Q: The target is a protein annotated as part of a plasmid stabilization system, and the binder is a nanobody.

Target sequence: MGERRVRWTETARRDLDAIVNSIAEDSVENALAVLERLRERAESLQVAAGRGRVVPELRGLDVLQYREVIEQPWRIVYRIEADHVLVMAVRDGRRELRSLLLERLVRS

Starting nanobody: QVQLVESGGGLVQAGGSLRLSCAASRRTFRLASMAWFRQAPGKEREFVAKINLGDGSTTYGDSVKGRFTISRDKGKNTVYLQMDSLKPEDTAVYYCAASLLDYISDSPRNFDYWGQGTQVTVSS

Here is the predicted structure of the unmutated complex.
């Protein structure tokens, strides 16, 4: 029913910067296009934020508050708050992420 | 690529009011938020106010809450800072800033574009 604005953590900003800067070494145009794709995918969570699946690596550990949506090859990890959606991480989905996500989202 | 132009600064007596404006030029990317920061001589840049350009929600720094109001023109990339009950401590250069994303933190490094600043001086 209501829309929730999408907000970003400092850690998610750093993830996004790292992705964009890495691509920009080869092509500034591609880096900007990827930035816009990631932004649009995350902003789509303004409505129906529950549509993202619980992060499988965390679900197996009974940590259920983090969800994800995909913008290939990146995973956008988020949590639904009372009045907003909070993007927590943006990571390459082809890398093993279990330990990283535990360290970032559960233990820190 | 994005230019921010502030206006409306000046000299005012304590207890008075000023209204600052910031206009954003055309750009390739949609801006998510616009904000005001201020910097007094010898001090670090301080967050003043932010407005989300999508839903109009606002956030204020503790030192200005209740006295300053950020707003925007609907359908335009222009934001305003209405400053009421001004104090000498509000004397600073005021900067407009804009960001491509809406960050939970209001750190200056979360803003991608900055204006050149406009001086506000509150006397007495």
């Amino acid at each position: 029913m209501g829309e929730r604005r999408v907000r970003w953590t400092e850690t998610a900003r750093r993830d996004l910067d790292a992705i964009v800067n890495s691509i920009a070494e080869d092509s500034v145009e591609n880096a900007l296009a990827v930035l816009e794709r990631l932004r649009e995918r995350a902003e789509s969570l303004q409505v129906a934020a529950g549509r993202g699946r619980v992060v499988p690596e965390l679900r197996g550990l009974d940590v259920l508050q983090y969800r994800e949506v995909i913008e290939q090859p990146w995973r956008i990890v988020y949590r639904i708050e009372a009045d907003h959606v909070l993007v927590m991480a943006v990571r390459d989905g082809r890398r093993e992420l279990r330990s990283l996500l535990l360290e970032r989202l559960v233990r820190s | 690529q994005v230019q921010l132009v502030e206006s409306g600064g000046g000299l005012v007596q304590a207890g008075g009011s000023l209204r600052l404006s910031c206009a954003a030029s055309r750009r390739t990317f949609r801006l998510a938020s616009m904000a005001w920061f201020r910097q007094a001589p010898g001090k670090e840049r301080e967050f003043v106010a932010k407005i989300n350009l999508g839903d109009g929600s606002t956030t204020y720094g503790d030192s200005v809450k209740g006295r300053f109001t950020i707003s925007r023109d609907k359908g335009k990339n222009t934001v305003y800072l209405q400053m009421d009950s001004l104090k000498p401590e509000d004397t600073a250069v005021y900067y407009c800033a804009a960001s491509l994303l809406d960050y939970i933190s209001d750190s200056p490094r979360n803003f991608d574009y900055w204006g050149q600043g406009t001086q506000v001086t509150v006397s007495s």

What is the site like?

A: Numbering runs sequentially along each chain, with no antibody scheme. The site is rich in arginine. Target R5 leads into a strand carrying R7 and W8, with L86 nearby, while helices supply E10, R13, R39 and E43. The nanobody's CDR3 loop pairs with the backbone of that strand, CDR2 meets R5 and R7, and CDR1 reaches the helix bearing R39. All structures and outcomes here come from computed predictions of the interface, not from measurements.

Q: The first trial is S33D, in CDR1. What happens?

A: Predicted binding is improved, and S33D enters the baseline. Neither serine nor aspartate makes a lasting target contact, while binder F29 loses its packing against target E36 and binder N110 its hydrogen bond to target E10. Extra negative charge may suit an arginine-rich site, but the contacts don't explain the gain.

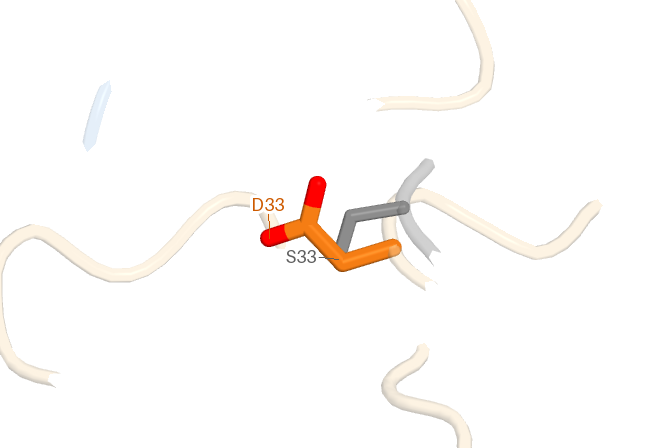
S33D, with no target residue near enough to draw; close-ups show the old side chain in gray, the new in orange and target residues in blue. Dashes in these pictures mark polar contacts in a single prediction; a bond that most other predictions lack is treated as absent in the text.

Q: What about D55I, in CDR2?

A: Predicted binding is essentially unchanged, so D55 stays. Isoleucine trades a salt bridge with target R5 for packing against it, and binder F29 regains target E36. The new packing may offset the lost charge pair.

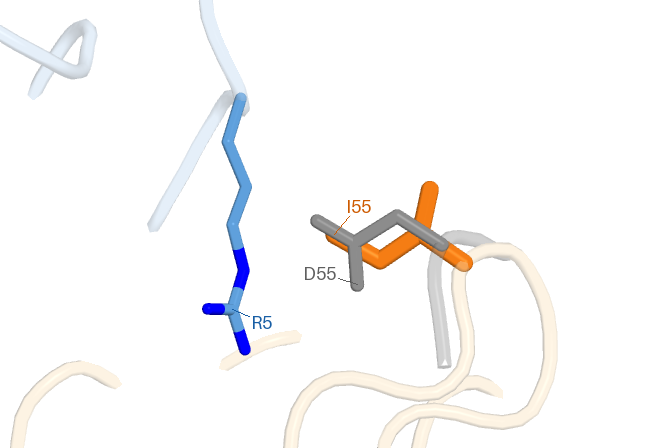
D55I beside target R5.

Q: And N52R, in the same loop?

A: The calculation disfavors it. Asparagine rests against target R5, whereas arginine brings a positive charge close to it, and binder S57 loses its hydrogen bond to R5. Repulsion is the likely cause.

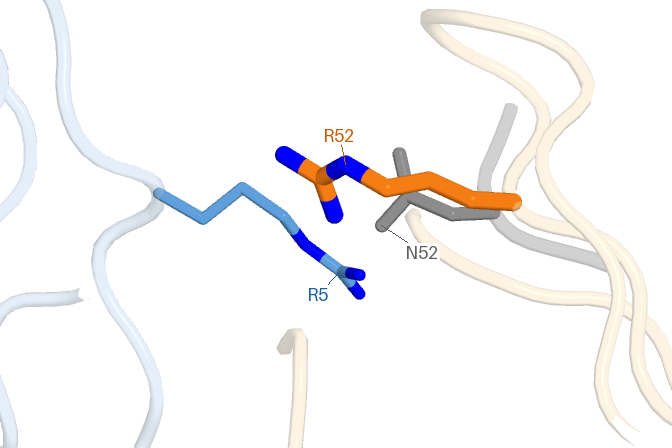
N52R with target R5.

Q: How does N110L, in CDR3, fare?

A: The modelled interaction gets stronger, so N110L joins S33D in the baseline. The asparagine's hydrogen bond to target R13 gives way to leucine packing against target E10 and R13. R13 also gains a hydrogen bond from binder Y103 and a salt bridge with binder D112, and binder F29 again meets target E36. Charged side chains have hydrocarbon stems, and leucine plausibly covers these while leaving the arginine's tip free for other partners.

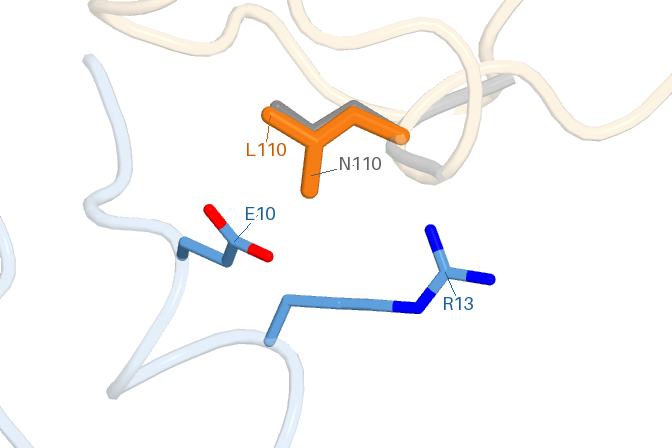
N110L alongside target E10 and R13.

Q: What does S107G do, also in CDR3?

A: Predicted binding is weaker, and serine stays. It only grazes target E10, and glycine makes no lasting contact. So small a difference offers no clear explanation.

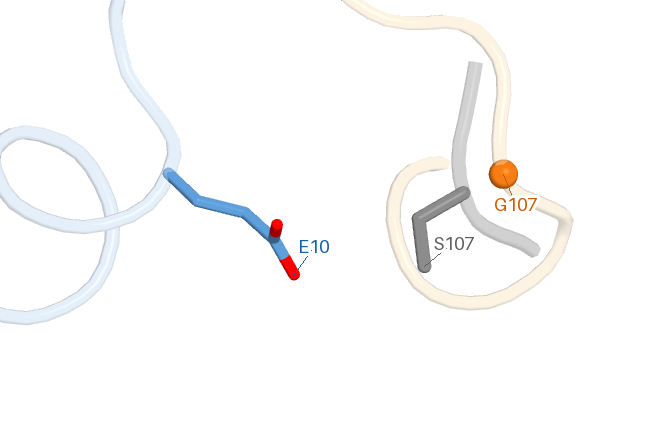
S107G near target E10.

Q: Back in CDR1, what about R30T?

A: This change is predicted to diminish binding. R30 forms a salt bridge with target E43 and a backbone hydrogen bond to target R39, despite lying near that residue's positive charge. Threonine keeps none of this, and binder L100 also loses its backbone hydrogen bond to R39. Those losses may contribute, though one substitution cannot establish the cause.

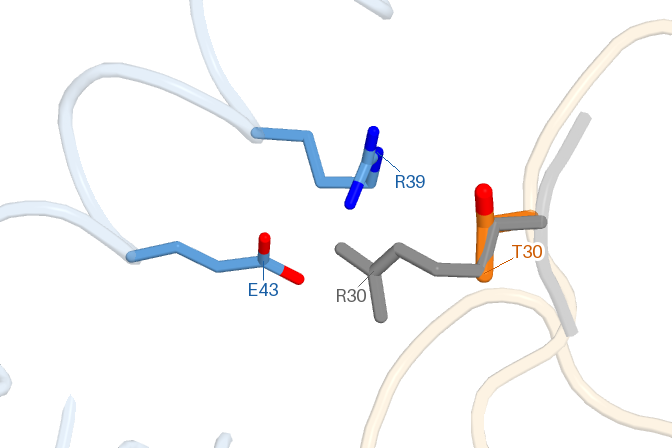
R30T with target R39 and E43.

Q: How does D55L compare with the baseline?

A: Predicted binding is about the same, and the change is not kept. In this baseline D55 only brushes target R5, while leucine lies against it. Binder N52 and S57 lose their R5 contacts, binder D102 shifts its packing from target R7 to R5, and binder R109 and L110 gain backbone hydrogen bonds to target R13. As with isoleucine, a hydrophobic side chain seems tolerated without adding anything.

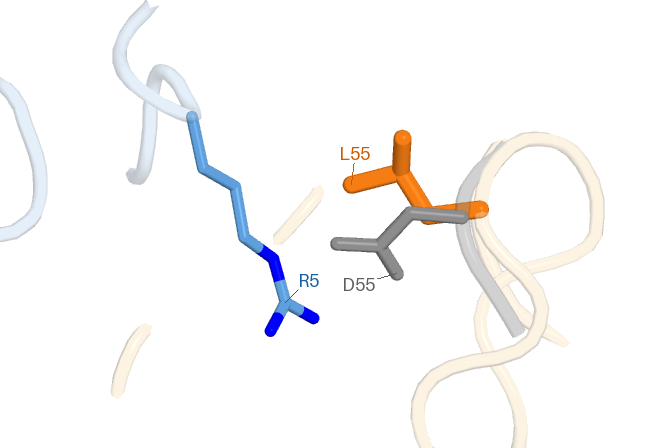
D55L next to target R5.

Q: What if the charge at binder position 30 is reversed, with R30E?

A: The modelled interaction holds roughly level, so R30 stays. Glutamate loses the contacts with target R39 and E43, binder L100 loses its bond to R39, and binder F29 leaves target L32 and E36. Lost contacts alone therefore cannot explain the threonine result. Perhaps negative charge near R39 compensates, although no stable pair appears.

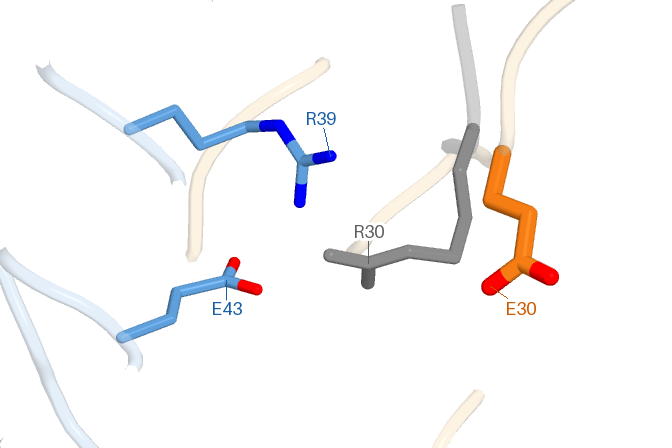
R30E with target R39 and E43.

Q: What comes of L101Y, in CDR3?

A: Predicted binding is much weaker. Leucine nestles against target W8 and R39. Tyrosine keeps both and adds target R13 and L16, while binder F29 loses target E36. Touching more residues need not mean fitting better: the larger ring and its polar hydroxyl may be awkward in a space that suits leucine.

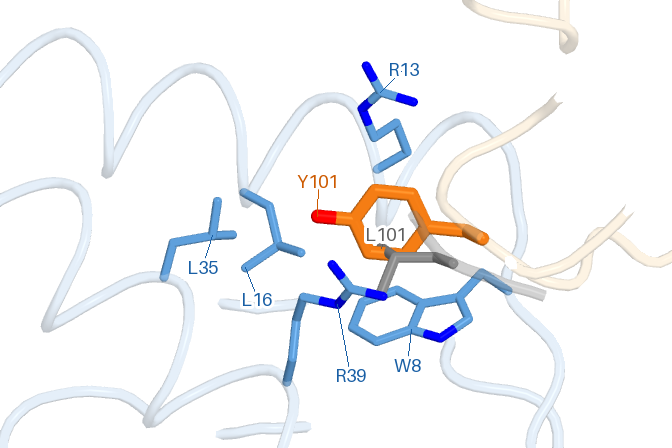
L101Y among target W8, R13, L16, L35 and R39.

Q: And I104W, further along that loop?

A: It is strongly disfavored by the calculation. Isoleucine sits against target R7, H84 and L86 and makes a backbone-to-backbone hydrogen bond with target W8. Tryptophan retains R7 and L86 but loses H84 and that bond. Its bulk probably pushes the loop away from the target strand.

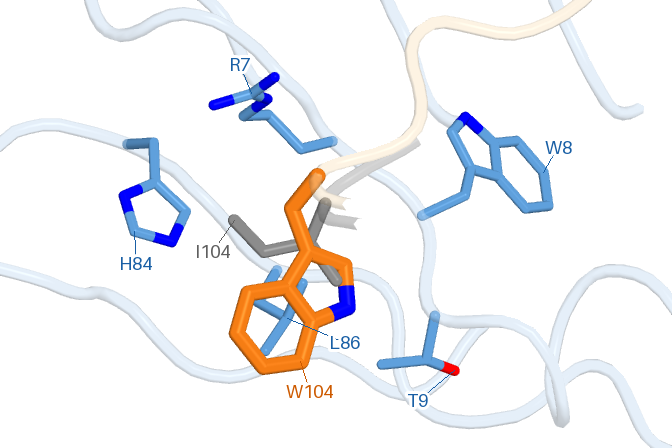
I104W amid target R7, W8, T9, H84 and L86.

Q: What is the effect of D112Y, late in CDR3?

A: The modelled interaction gets far weaker. The salt bridge with target R13 is replaced by a hydrogen bond to target D17. Binder Y103 also loses its hydrogen bond to R13, and binder D102 its packing against target R7. The aspartate seems to hold R13 in a network that a neutral ring cannot support.

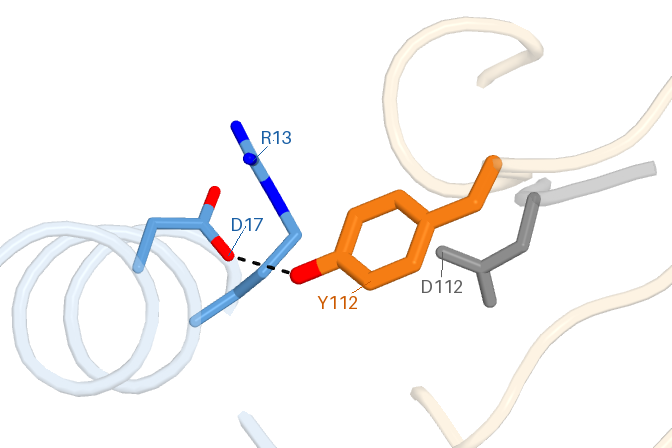
D112Y with target R13 and D17.

Q: How about D102Y, in the same loop?

A: Predicted binding is sharply reduced. Aspartate forms salt bridges with target R5 and R7. Tyrosine preserves the packing against R7 and the backbone bond with target W8, but forfeits both bridges. Binder D55 gains packing against R5, while binder N52 loses it, binder Y103 loses its backbone bond to R7, and binder I104 leaves target L86. Negative charge here probably anchors the surrounding interface.

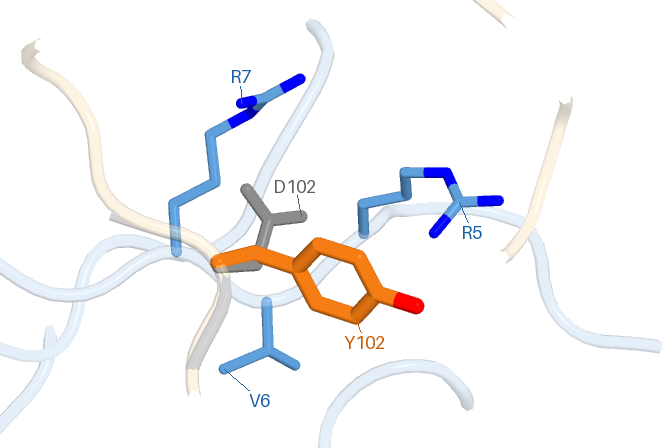
D102Y beside target R5, V6 and R7.

Q: What does F29S do in CDR1?

A: It is predicted to boost binding, and the baseline becomes S33D+N110L+F29S. Phenylalanine lies against target L32 and E36, whereas serine has no lasting contact. The backbone bonds from binder R30 and L100 to target R39 also go, as does binder I104's packing against target H84. These losses don't explain the gain, though the ring may have imposed an awkward fit on the loop.

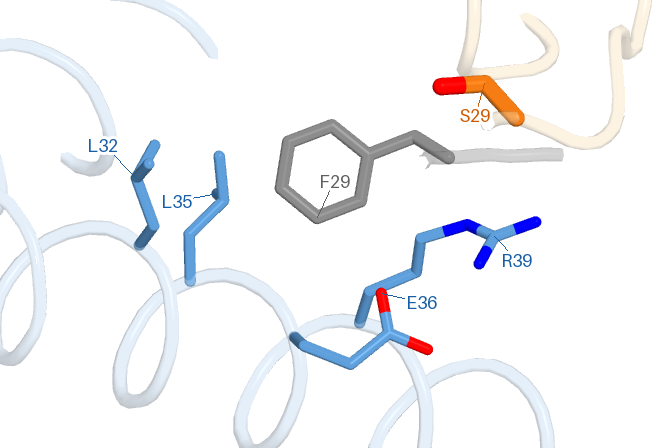
F29S with target L32, L35, E36 and R39.

Q: And nearby, L31P?

A: Predicted binding is reduced, so leucine stays. Neither residue holds a target contact, but neighboring binder R30 loses its salt bridge with target E43 and its closeness to target R39. Proline restricts the backbone and may reshape CDR1.

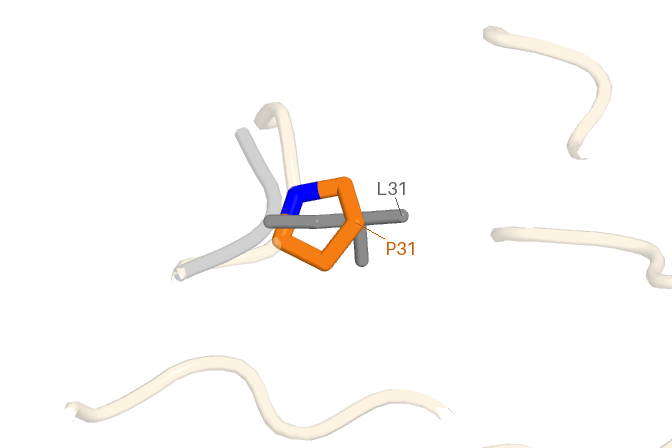
L31P, with no target residue within drawing range.

Q: How does S105K, in CDR3, turn out?

A: The calculation heavily disfavors it. Serine lightly touches target E10, and lysine finds no stable partner, although binder R30 and L100 recover their backbone bonds to target R39. The contacts don't account for the drop. Added positive charge near so many target arginines is one possible cause.

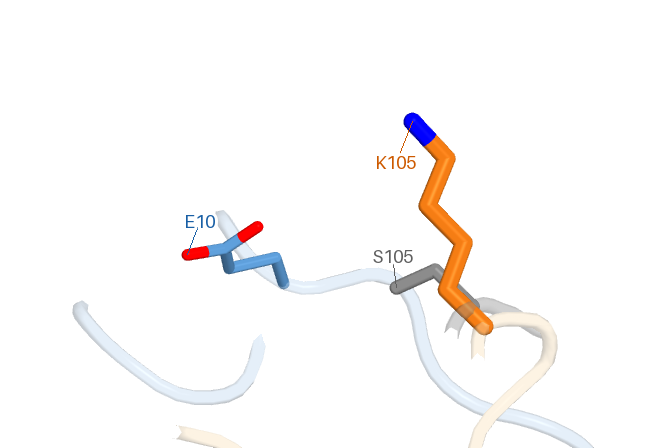
S105K near target E10.

Q: What happens when S107G is tried on the present baseline?

A: This time predicted binding is about unchanged, and serine is retained. The same faint contact with target E10 disappears. The baseline now includes F29S, so the differing outcomes may reflect that context or variation in the prediction.

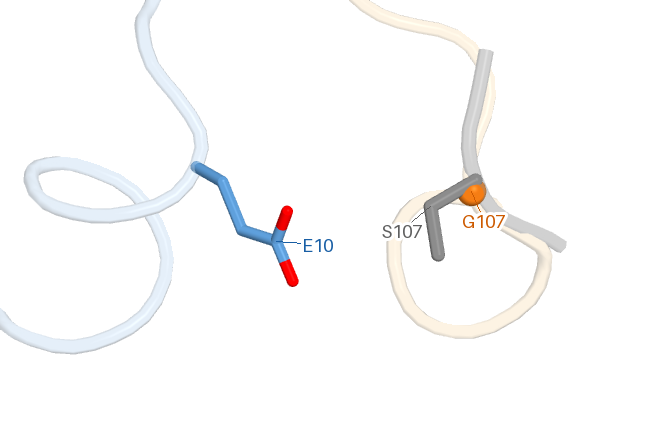
S107G on this baseline, with target E10.

Q: And L100S, in CDR3?

A: The modelled interaction is much the same, so leucine stays. L100 has no persistent target contact in this baseline, and serine merely skims target R39. This side chain appears to contribute little, unlike that of its neighbor L101.

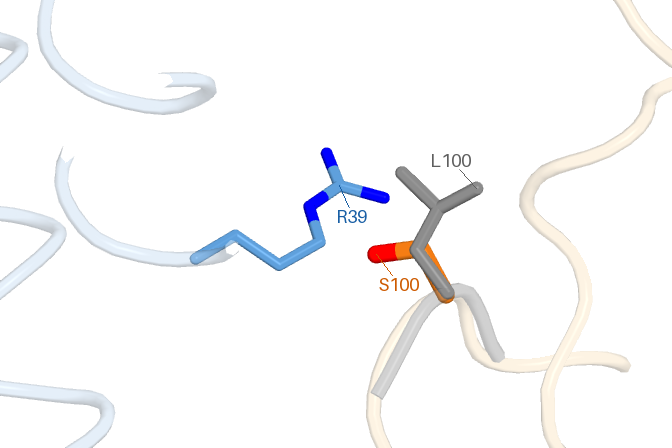
L100S beside target R39.

Q: Which design comes out best overall?

A: It is F29S+S33D+N110L. Its predicted binding is far stronger than the starting nanobody's, and its interface is modelled with confidence.

Final sequence: QVQLVESGGGLVQAGGSLRLSCAASRRTSRLADMAWFRQAPGKEREFVAKINLGDGSTTYGDSVKGRFTISRDKGKNTVYLQMDSLKPEDTAVYYCAASLLDYISDSPRLFDYWGQGTQVTVSS

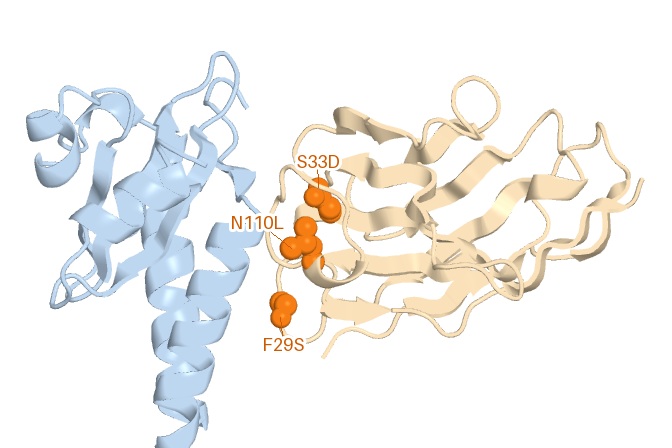
The whole final complex, with the target in pale blue, the binder in pale orange and the side chains changed by F29S+S33D+N110L as orange spheres.

Q: So what does this target want from a binder?

A: The predictions favor a CDR3 that pairs with the backbone of target W8 through binder D102 and I104 and offers acidic side chains to the target's arginines: D102 for R5 and R7, and D112 for R13. They favor medium-sized aliphatic side chains for packing, with binder L101 against target W8 and R39, I104 against target R7 and L86, and L110 against target E10 and R13. Binder Y103 contacts target W8 and R13, and binder R109 pairs with target E10, though no trial varies either.

Outside CDR3, the calculation prefers serine to phenylalanine at binder position 29 and aspartate to serine at 33. Position 30 does about equally well with arginine or glutamate, and 55 accepts acidic or aliphatic residues. The predictions argue against large aromatics at binder positions 101, 102, 104 and 112, new positive charge at 52 or 105, threonine at 30 and proline at 31.